The starting design is an antibody Fv modelled against a BolA-like protein from Dothideomycetes.

Target sequence: MKLYSSASAVEAPDYLSEAERKVFTIIQEGLQPTKLEVQDISGGCGSMYGIDIVSEKFVGLPVIKQHRLVNQVLGEEIKKWHGVQLKTKAP

Starting design: VH: EVQLLESGGGLVQPGGSLRLSCAASGFTFSSYPMSWVRQAPGKGLEWVSSISRGGGRTYYADSVKGRFTISRDNSKNTLYLQMNSLRAEDTAVYYCARAEGSDSDSIGAMDVWGQGTTVTVSS VL: QAVLTQPASLSASPGASASLTCTLRSGINVDVYVIYWYQQKPGSPPQYLLRYFSDSLKQQGSGVPSRFSGSKDASANAGILLISGLQSEDEADYYCMIRHRNRAVFGGGTKLTVL

In silico complex, binder last:
């Protein structure tokens, strides 16, 4: 059971592609973000992503550690990509 | 030579209907997503609708959803926009545009544009 | 709140440079968006100029001179179109666009006057 505040909860929007939805769901489950945007920036190839995340799990972390946490959550998925641009912020 | 040619514009009363066509030539039409973009007199560009390469996914601006239908016939190299329940605010030049993208991203650089066809909705 | 905001007009002299801004709404982060740019001359359809995500992921439109370039100002949350060596034919309307929630969103456009 996932527990997070209703003001911080995000649902996967129905406009996401299959590839974008996969990435969205991984981050949603791993970081419980209050804001999450996922965009394929490779023209639909699924090989490069721009990701904007706000999560309470980032509180007290410098940006480099916030990005490490995102990379850890993405796990093997990020290794398939040609690139990623992360924007992370604590609430 | 890559070309897009719109047709079907005209003068129509509010509540009326029009069907726009866009004839494509000089490229493999079925390999590209397509868009309609409009421009009201003296105004900026407004995206209207997009359709994936195969026609399986369609997207609409909120201002036209439920009234307009985008479609394509890849065997005829033609893009369509069926416009129903027209309003005065639909008055614009309508451009057909070729987008770069895959079926998973029907919106990218609109790198080829037609000359436009004018729709005037006036009582 | 508009998703993209552009100044309505900008003037610059021939030979100078013009920097056209495209500011994203608070809550939409320029760092994770591809910014597309289009030029439109009176009575003509728009023409694609370029797209910019980063210096390593950008594309010049076919036949677009290298004096047109893209960049971003993250502190202003803005995409930038730089036109160097301004010529009289650069007088036009310029639109930015992003793909946001699987929709194309255009800015309101900037009329560039070359005096």
């Amino acid at each position: 059971m996932k527990l997070y505040s209703s003001a911080s909860a995000v649902e996967a929007p129905d406009y996401l592609s299959e590839a974008e939805r996969k990435v969205f769901t991984i981050i949603q489950e791993g970081l419980q973000p209050t804001k999450l945007e996922v965009q394929d920036i490779s023209g639909g190839c699924g090989s490069m992503y721009g990701i904007d995340i706000v999560s309470e799990k980032f509180v007290g972390l410098p940006v480099i550690k916030q990005h490490r946490l995102v990379n850890q959550v993405l796990g093997e998925e990020i290794k398939k990509w040609h690139g990623v641009q992360l924007k992370t912020k604590a609430p | 030579e890559v070309q897009l040619l719109e047709s079907g514009g005209g003068l129509v009363q509010p509540g009326g209907s029009l069907r726009l066509s866009c004839a494509a030539s000089g490229f493999t039409f079925s390999s590209y997503p397509m868009s309609w973009v409009r421009q009201a007199p003296g105004k900026g560009l407004e995206w209207v609708s997009s359709i994936s390469r195969g026609g399986g996914r369609t997207y609409y601006a909120d201002s036209v959803k439920g009234r307009f239908t985008i479609s394509r016939d890849n065997s005829k190299n033609t893009l369509y926009l069926q416009m129903n329940s027209l309003r005065a605010e639909d008055t614009a030049v309508y451009y057909c545009a070729r987008a770069e993208g895959s079926d998973s991203d029907s919106i990218g650089a609109m790198d080829v544009w037609g000359q436009g066809t004018t729709v005037t909705v006036s009582s | 709140q508009a998703v993209l905001t552009q100044p309505a007009s900008l003037s610059a002299s021939p030979g100078a440079s013009a920097s056209l801004t495209c500011t994203l709404r608070s809550g939409i982060n320029v760092d994770v968006y591809v910014i597309y740019w289009y030029q439109q001359k009176p009575g003509s359809p728009p023409q694609y100029l370029l797209r910019y995500f980063s210096d390593s992921l950008k594309q010049q439109g076919s036949g677009v001179p290298s004096r047109f370039s893209g960049s971003k100002d993250a502190s202003a949350n803005a995409g930038i179109l730089l036109i160097s060596g301004l010529q009289s034919e650069d007088e036009a309307d310029y639109y930015c666009m992003i793909r946001h929630r699987n929709r194309a969103v255009f800015g309101g456009g900037t009329k560039l006057t070359v005096l």

All structures and outcomes here are computed rather than measured, so real binding may differ. Residues are numbered sequentially along each chain, not by an antibody scheme. Binder residues carry VH or VL, and all others belong to the target.

VL supplies most of the interface. Its CDR-L1 lies across the target's strands, CDR-L2 covers a hydrophobic patch at Ile41 and Met48, and CDR-L3 reaches Tyr15, Glu20 and Gln39. VH uses CDR-H3 to hydrogen-bond to the target's loop at Gly43 and Gly44. Each step makes a swap in the best design so far, called the reference, and is judged against it.

## Step 1: VL V34A

Would the VL V34A variant be expected to bind less well than the reference?

Result: Yes, less well. VL Val34 in CDR-L1 rests against target Ile41, and with alanine the model finds no reliable binding position. Removing two methyl groups probably leaves a gap in this hydrophobic contact. Valine stays.

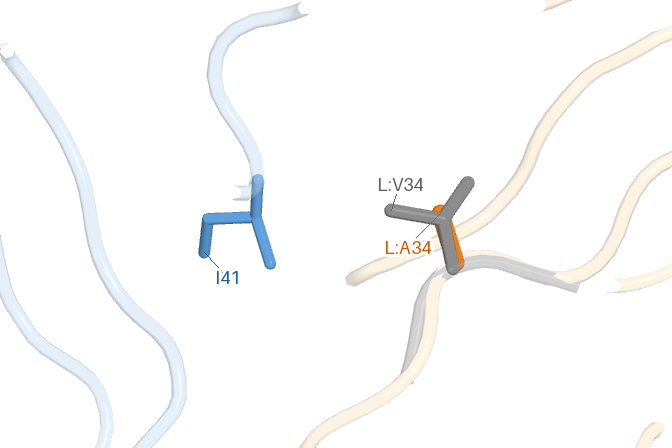
VL V34A beside target Ile41, with the old side chain in gray, the new one in orange and the target in blue. Dashes in these pictures mark polar contacts in a single prediction; some don't hold up in repeat predictions, and the text doesn't count them.

## Step 2: VL R101N

How does VL R101N affect the predicted thermodynamic favourability of binding?

Result: It goes down. VL Arg101 in CDR-L3 lies against target Tyr15, whereas the variant has no dependable placement. Arginine's long chain and flat, charged tip suit an aromatic ring, and asparagine may be too short to substitute. The swap is dropped.

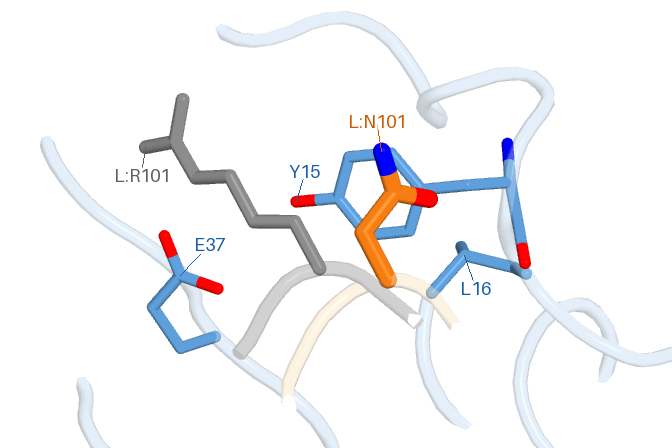
VL R101N laid onto the reference pose, near target Tyr15, Leu16 and Glu37.

## Step 3: VL N102E

How would you rate VL N102E as a change to predicted binding?

Result: Harmful, most likely. VL Asn102 in CDR-L3 touches target Tyr15 and hydrogen-bonds to its backbone. With glutamate, the complex becomes uncertain. Glutamate's side chain cannot donate a hydrogen bond, and its charge may be repelled by nearby Glu20. Asparagine is retained.

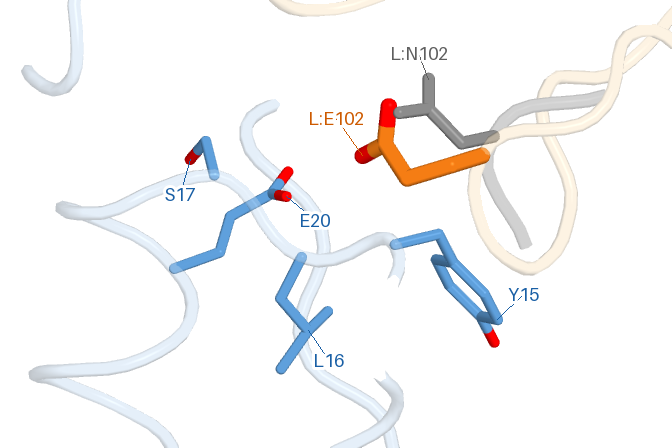
VL N102E with target Tyr15, Leu16, Ser17 and Glu20.

## Step 4: VL L57M

If VL L57M were made, would you expect a stronger or weaker binder?

Result: Neither; it is comparable. Leucine and methionine at this CDR-L2 position both sit against target Ile41 and Met48, suggesting that either hydrophobic side chain covers the patch. VL Asn29 gains a hydrogen bond to Asp52, without evident benefit. The reference keeps leucine.

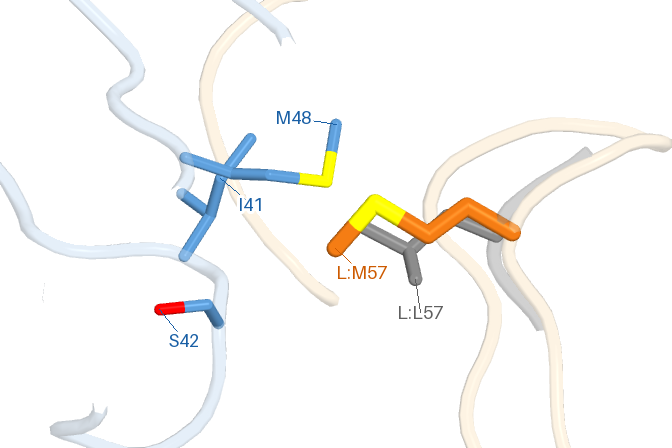
VL L57M beside target Ile41, Ser42 and Met48.

## Step 5: VL R101I

Which tag fits the prediction for VL R101I: better, worse or tie?

Result: Worse. Once isoleucine replaces the arginine lying against target Tyr15, the Fv cannot be placed with confidence. A polar and a hydrophobic substitute have now both fallen short, so arginine's reach or charge probably matters. Arginine stays.

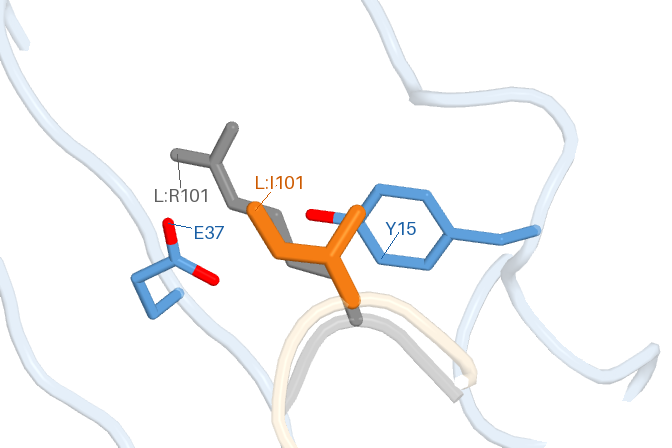
VL R101I overlaid on the reference pose, with target Tyr15 and Glu37.

## Step 6: VL R99N

Does the VL R99N variant lose predicted affinity for the target?

Result: Yes, affinity is lost in the model. VL Arg99 in CDR-L3 forms a salt bridge with Glu20, on a target helix, and a backbone hydrogen bond to Gln39. The variant has no convincing docked arrangement, plausibly because short, neutral asparagine cannot pair with the glutamate's charge. It is discarded.

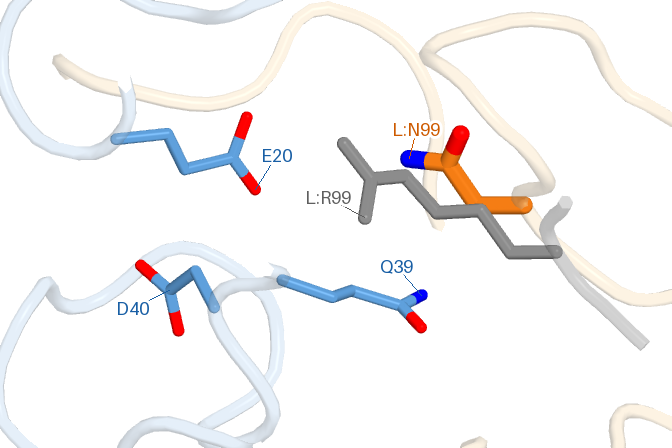
VL R99N near target Glu20, Gln39 and Asp40.

## Step 7: VH D105N

Would the VH D105N variant be expected to bind less well than the reference?

Result: No, it is predicted to bind better. VH Asp105 in CDR-H3 only grazes target Gly43 and Gly44, while the asparagine brushes Asp40. Removing a negative charge near that acidic residue may ease repulsion. The gain comes even though VH Ser102 loses its hydrogen bond to the Gly44 backbone. This variant becomes the reference.

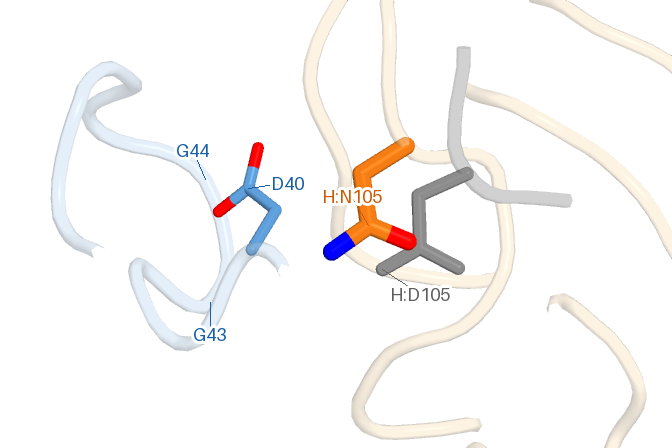
VH D105N with target Asp40, Gly43 and Gly44.

## Step 8: VH G101N

What does VH G101N do to the computed favourability of binding?

Result: It goes down. VH Gly101 in CDR-H3 lightly touches target Gly43 and Gly44, and asparagine skims only Gly43. Elsewhere, VH Ser104 gains contact with Gly44, and VL Arg99 recovers its backbone hydrogen bond to Gln39, which the current reference lacks. These gains do not explain the decline; perhaps the loop needs glycine's backbone freedom. Glycine is kept.

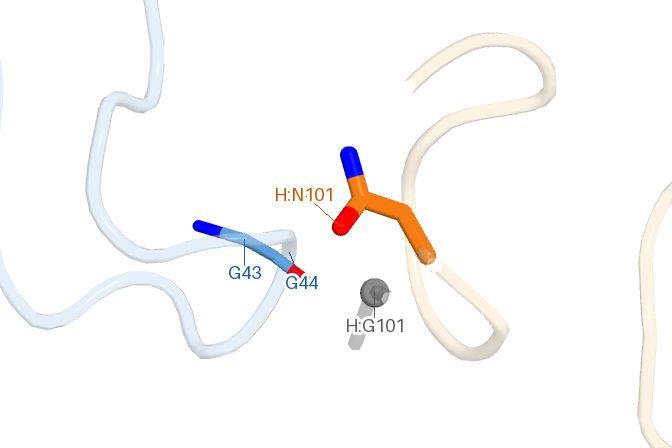
VH G101N beside target Gly43 and Gly44.

## Step 9: VL R99Y

How would you rate the effect of VL R99Y on modelled binding?

Result: Very harmful, most likely. The swap removes the arginine that pairs with target Glu20, and no trustworthy complex emerges. Tyrosine is large and can hydrogen-bond, but that apparently does not replace a positive charge. The reference stands.

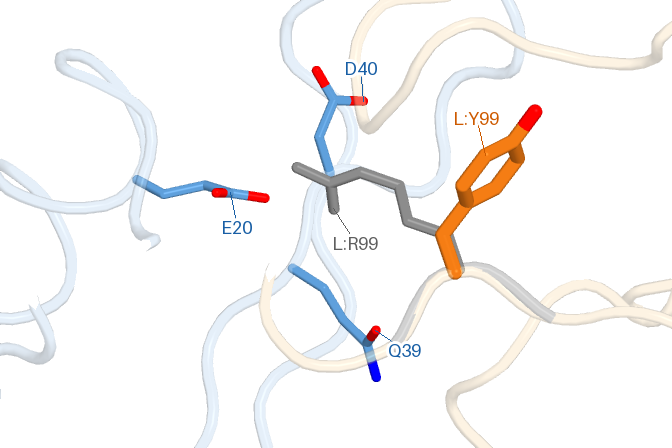
VL R99Y laid onto the reference pose, near target Glu20, Gln39 and Asp40.

## Step 10: VL R99N

If VL R99N were made with VH D105N already present, would you expect a stronger or weaker binder?

Result: Much weaker, by prediction. The arginine bridging to target Glu20 is again removed, and the binding position is again unresolved. The improvement in CDR-H3 does not appear to make this charge pair dispensable, so arginine remains.

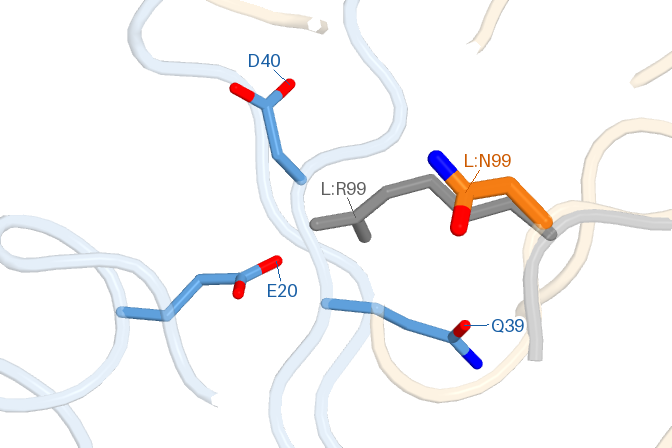
VL R99N overlaid on the reference pose, with target Glu20, Gln39 and Asp40.

## Step 11: VH P33L

Would you tag the prediction for VH P33L as better, worse or tie?

Result: Better. Neither proline nor leucine at this CDR-H1 position keeps steady contact with the target, although VL Arg99 regains its backbone hydrogen bond to Gln39. That bond also returns in the poorer variant of step 8, so it is not a sufficient explanation. Leucine may act indirectly, by adjusting how neighbouring loops sit. The swap joins VH D105N in the reference.

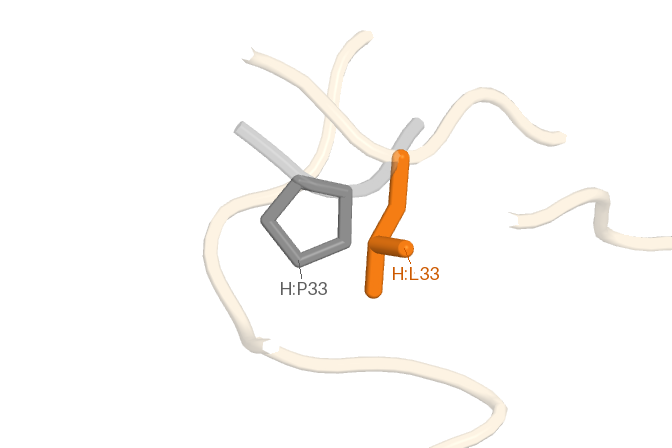
VH P33L, with no target residue close enough to be drawn.

## Step 12: VL I28N

Is the VL I28N variant predicted to lose affinity?

Result: Yes, a loss is expected. VL Ile28 in CDR-L1 scarcely reaches target Lys35, and asparagine makes only glancing contact with Lys35 and Glu37. VL Arg99 loses its backbone hydrogen bond to Gln39. Isoleucine may brace CDR-L1 from within, a role poorly suited to a polar side chain. The swap is dropped.

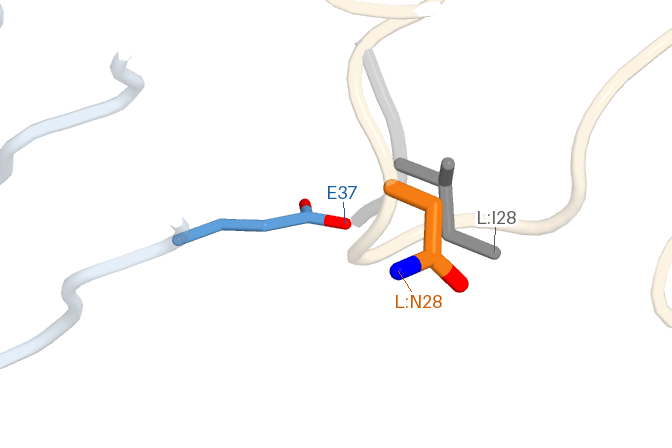
VL I28N near target Glu37.

## Step 13: VL L57M

Would VL L57M, made in the updated reference, be expected to bind less well?

Result: No, about as well. Methionine again takes over leucine's contacts with target Ile41 and Met48. A tie in both backgrounds suggests that this patch accepts a branched or unbranched hydrophobic side chain of about this size. Leucine stays.

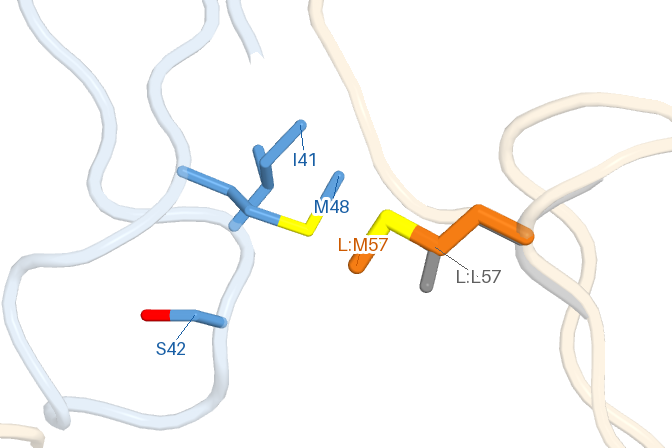
VL L57M with target Ile41, Ser42 and Met48.

## Step 14: VL V30M

How is the predicted favourability of binding affected by VL V30M?

Result: It falls sharply. VL Val30 in CDR-L1 has no lasting contact with the target, yet the methionine variant cannot be docked reliably. Target contacts do not account for this. The longer side chain may crowd the loop's interior and displace its binding residues. Valine is retained.

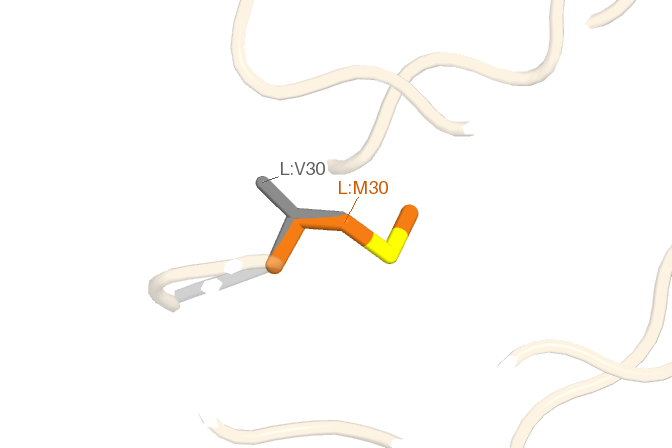
VL V30M, with no target residue near enough to show.

## Step 15: VL V32I

How would you rate VL V32I as a change to computed binding?

Result: Beneficial, most likely. VL Val32 in CDR-L1 rests on target Gly50, and isoleucine keeps that contact while reaching Glu37 and Ile51. Glycine has no side chain, so the strand probably offers room that the extra carbon fills. VH Asn105 also settles against Gly44, and VL Asp31 against Lys87. The swap is carried forward.

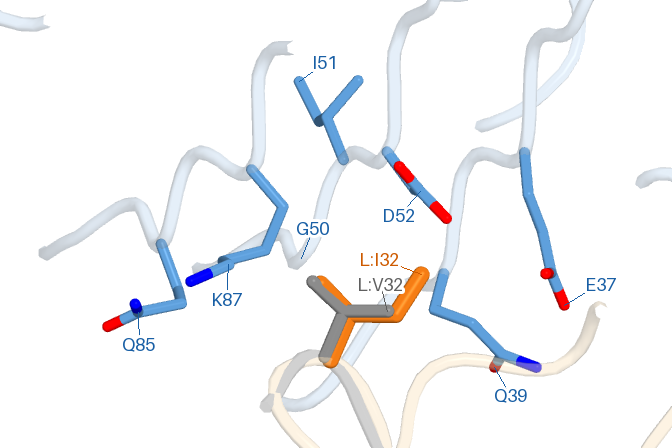
VL V32I among target residues including Glu37, Gly50, Ile51 and Lys87.

## Step 16: VL Y33L

If VL Y33L were made, would you predict a stronger or weaker binder?

Result: Weaker, in the model. In the reference, VL Tyr33 of CDR-L1 lies against target Glu37 and Gln39 and hydrogen-bonds to both. Leucine keeps only the packing against Gln39, and VL Ile32 loses touch with Glu37. This polar stretch of strand seems to suit tyrosine's ring and hydroxyl, so tyrosine stays.

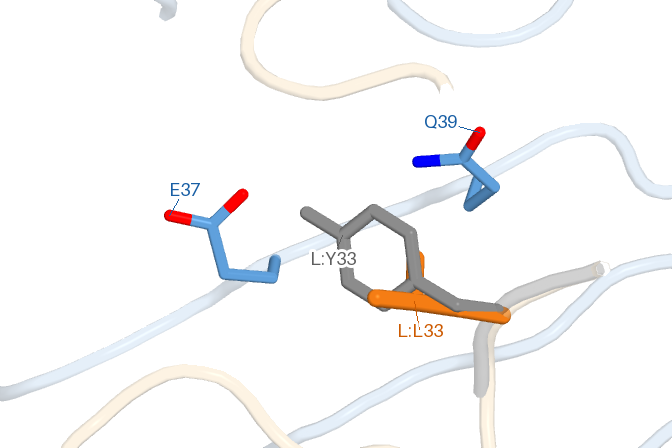
VL Y33L beside target Glu37 and Gln39.

## What this target wants

The best design is VH P33L + VH D105N + VL V32I, which is predicted to bind far better than the start.

Final design: VH: EVQLLESGGGLVQPGGSLRLSCAASGFTFSSYLMSWVRQAPGKGLEWVSSISRGGGRTYYADSVKGRFTISRDNSKNTLYLQMNSLRAEDTAVYYCARAEGSDSNSIGAMDVWGQGTTVTVSS VL: QAVLTQPASLSASPGASASLTCTLRSGINVDIYVIYWYQQKPGSPPQYLLRYFSDSLKQQGSGVPSRFSGSKDASANAGILLISGLQSEDEADYYCMIRHRNRAVFGGGTKLTVL

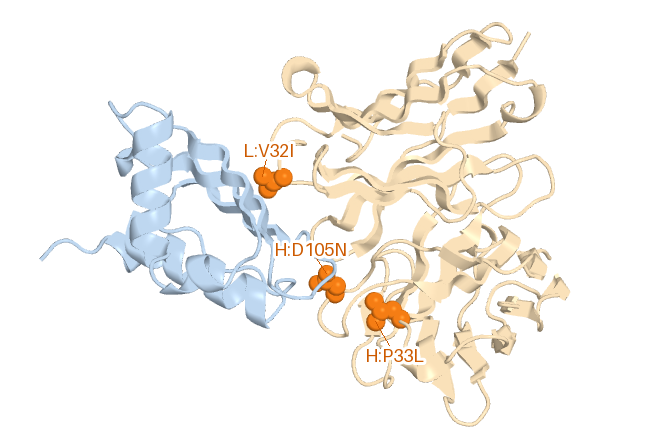
The whole final complex, with the target in pale blue, the binder in pale orange and the side chains that differ from the start as orange spheres.

Its interface is confidently modelled and includes salt bridges absent at the start, from VH Arg57 to Glu18 and from VL Asp31 to Lys87. No swap tests either directly.

In CDR-L3, the predictions favour a long, positive side chain, VL Arg99, opposite Glu20, with VL Arg101 and VL Asn102 holding Tyr15. Across the strands they favour close hydrophobic packing: VL Ile32 over Gly50, VL Val34 against Ile41, and leucine or methionine at VL position 57 against Ile41 and Met48. VL Tyr33 supplies hydrogen bonds to Glu37 and Gln39. In VH, they prefer neutral asparagine to aspartate at position 105, and leucine to proline at position 33.

The predictions argue against replacing either of those CDR-L3 arginines, shrinking VL Val34, trading VL Tyr33 for leucine, or placing acidic side chains near Glu20 or Asp40. They also favour keeping VL Ile28, VL Val30 and VH Gly101, which make little or no contact with the target but may shape the loops that do.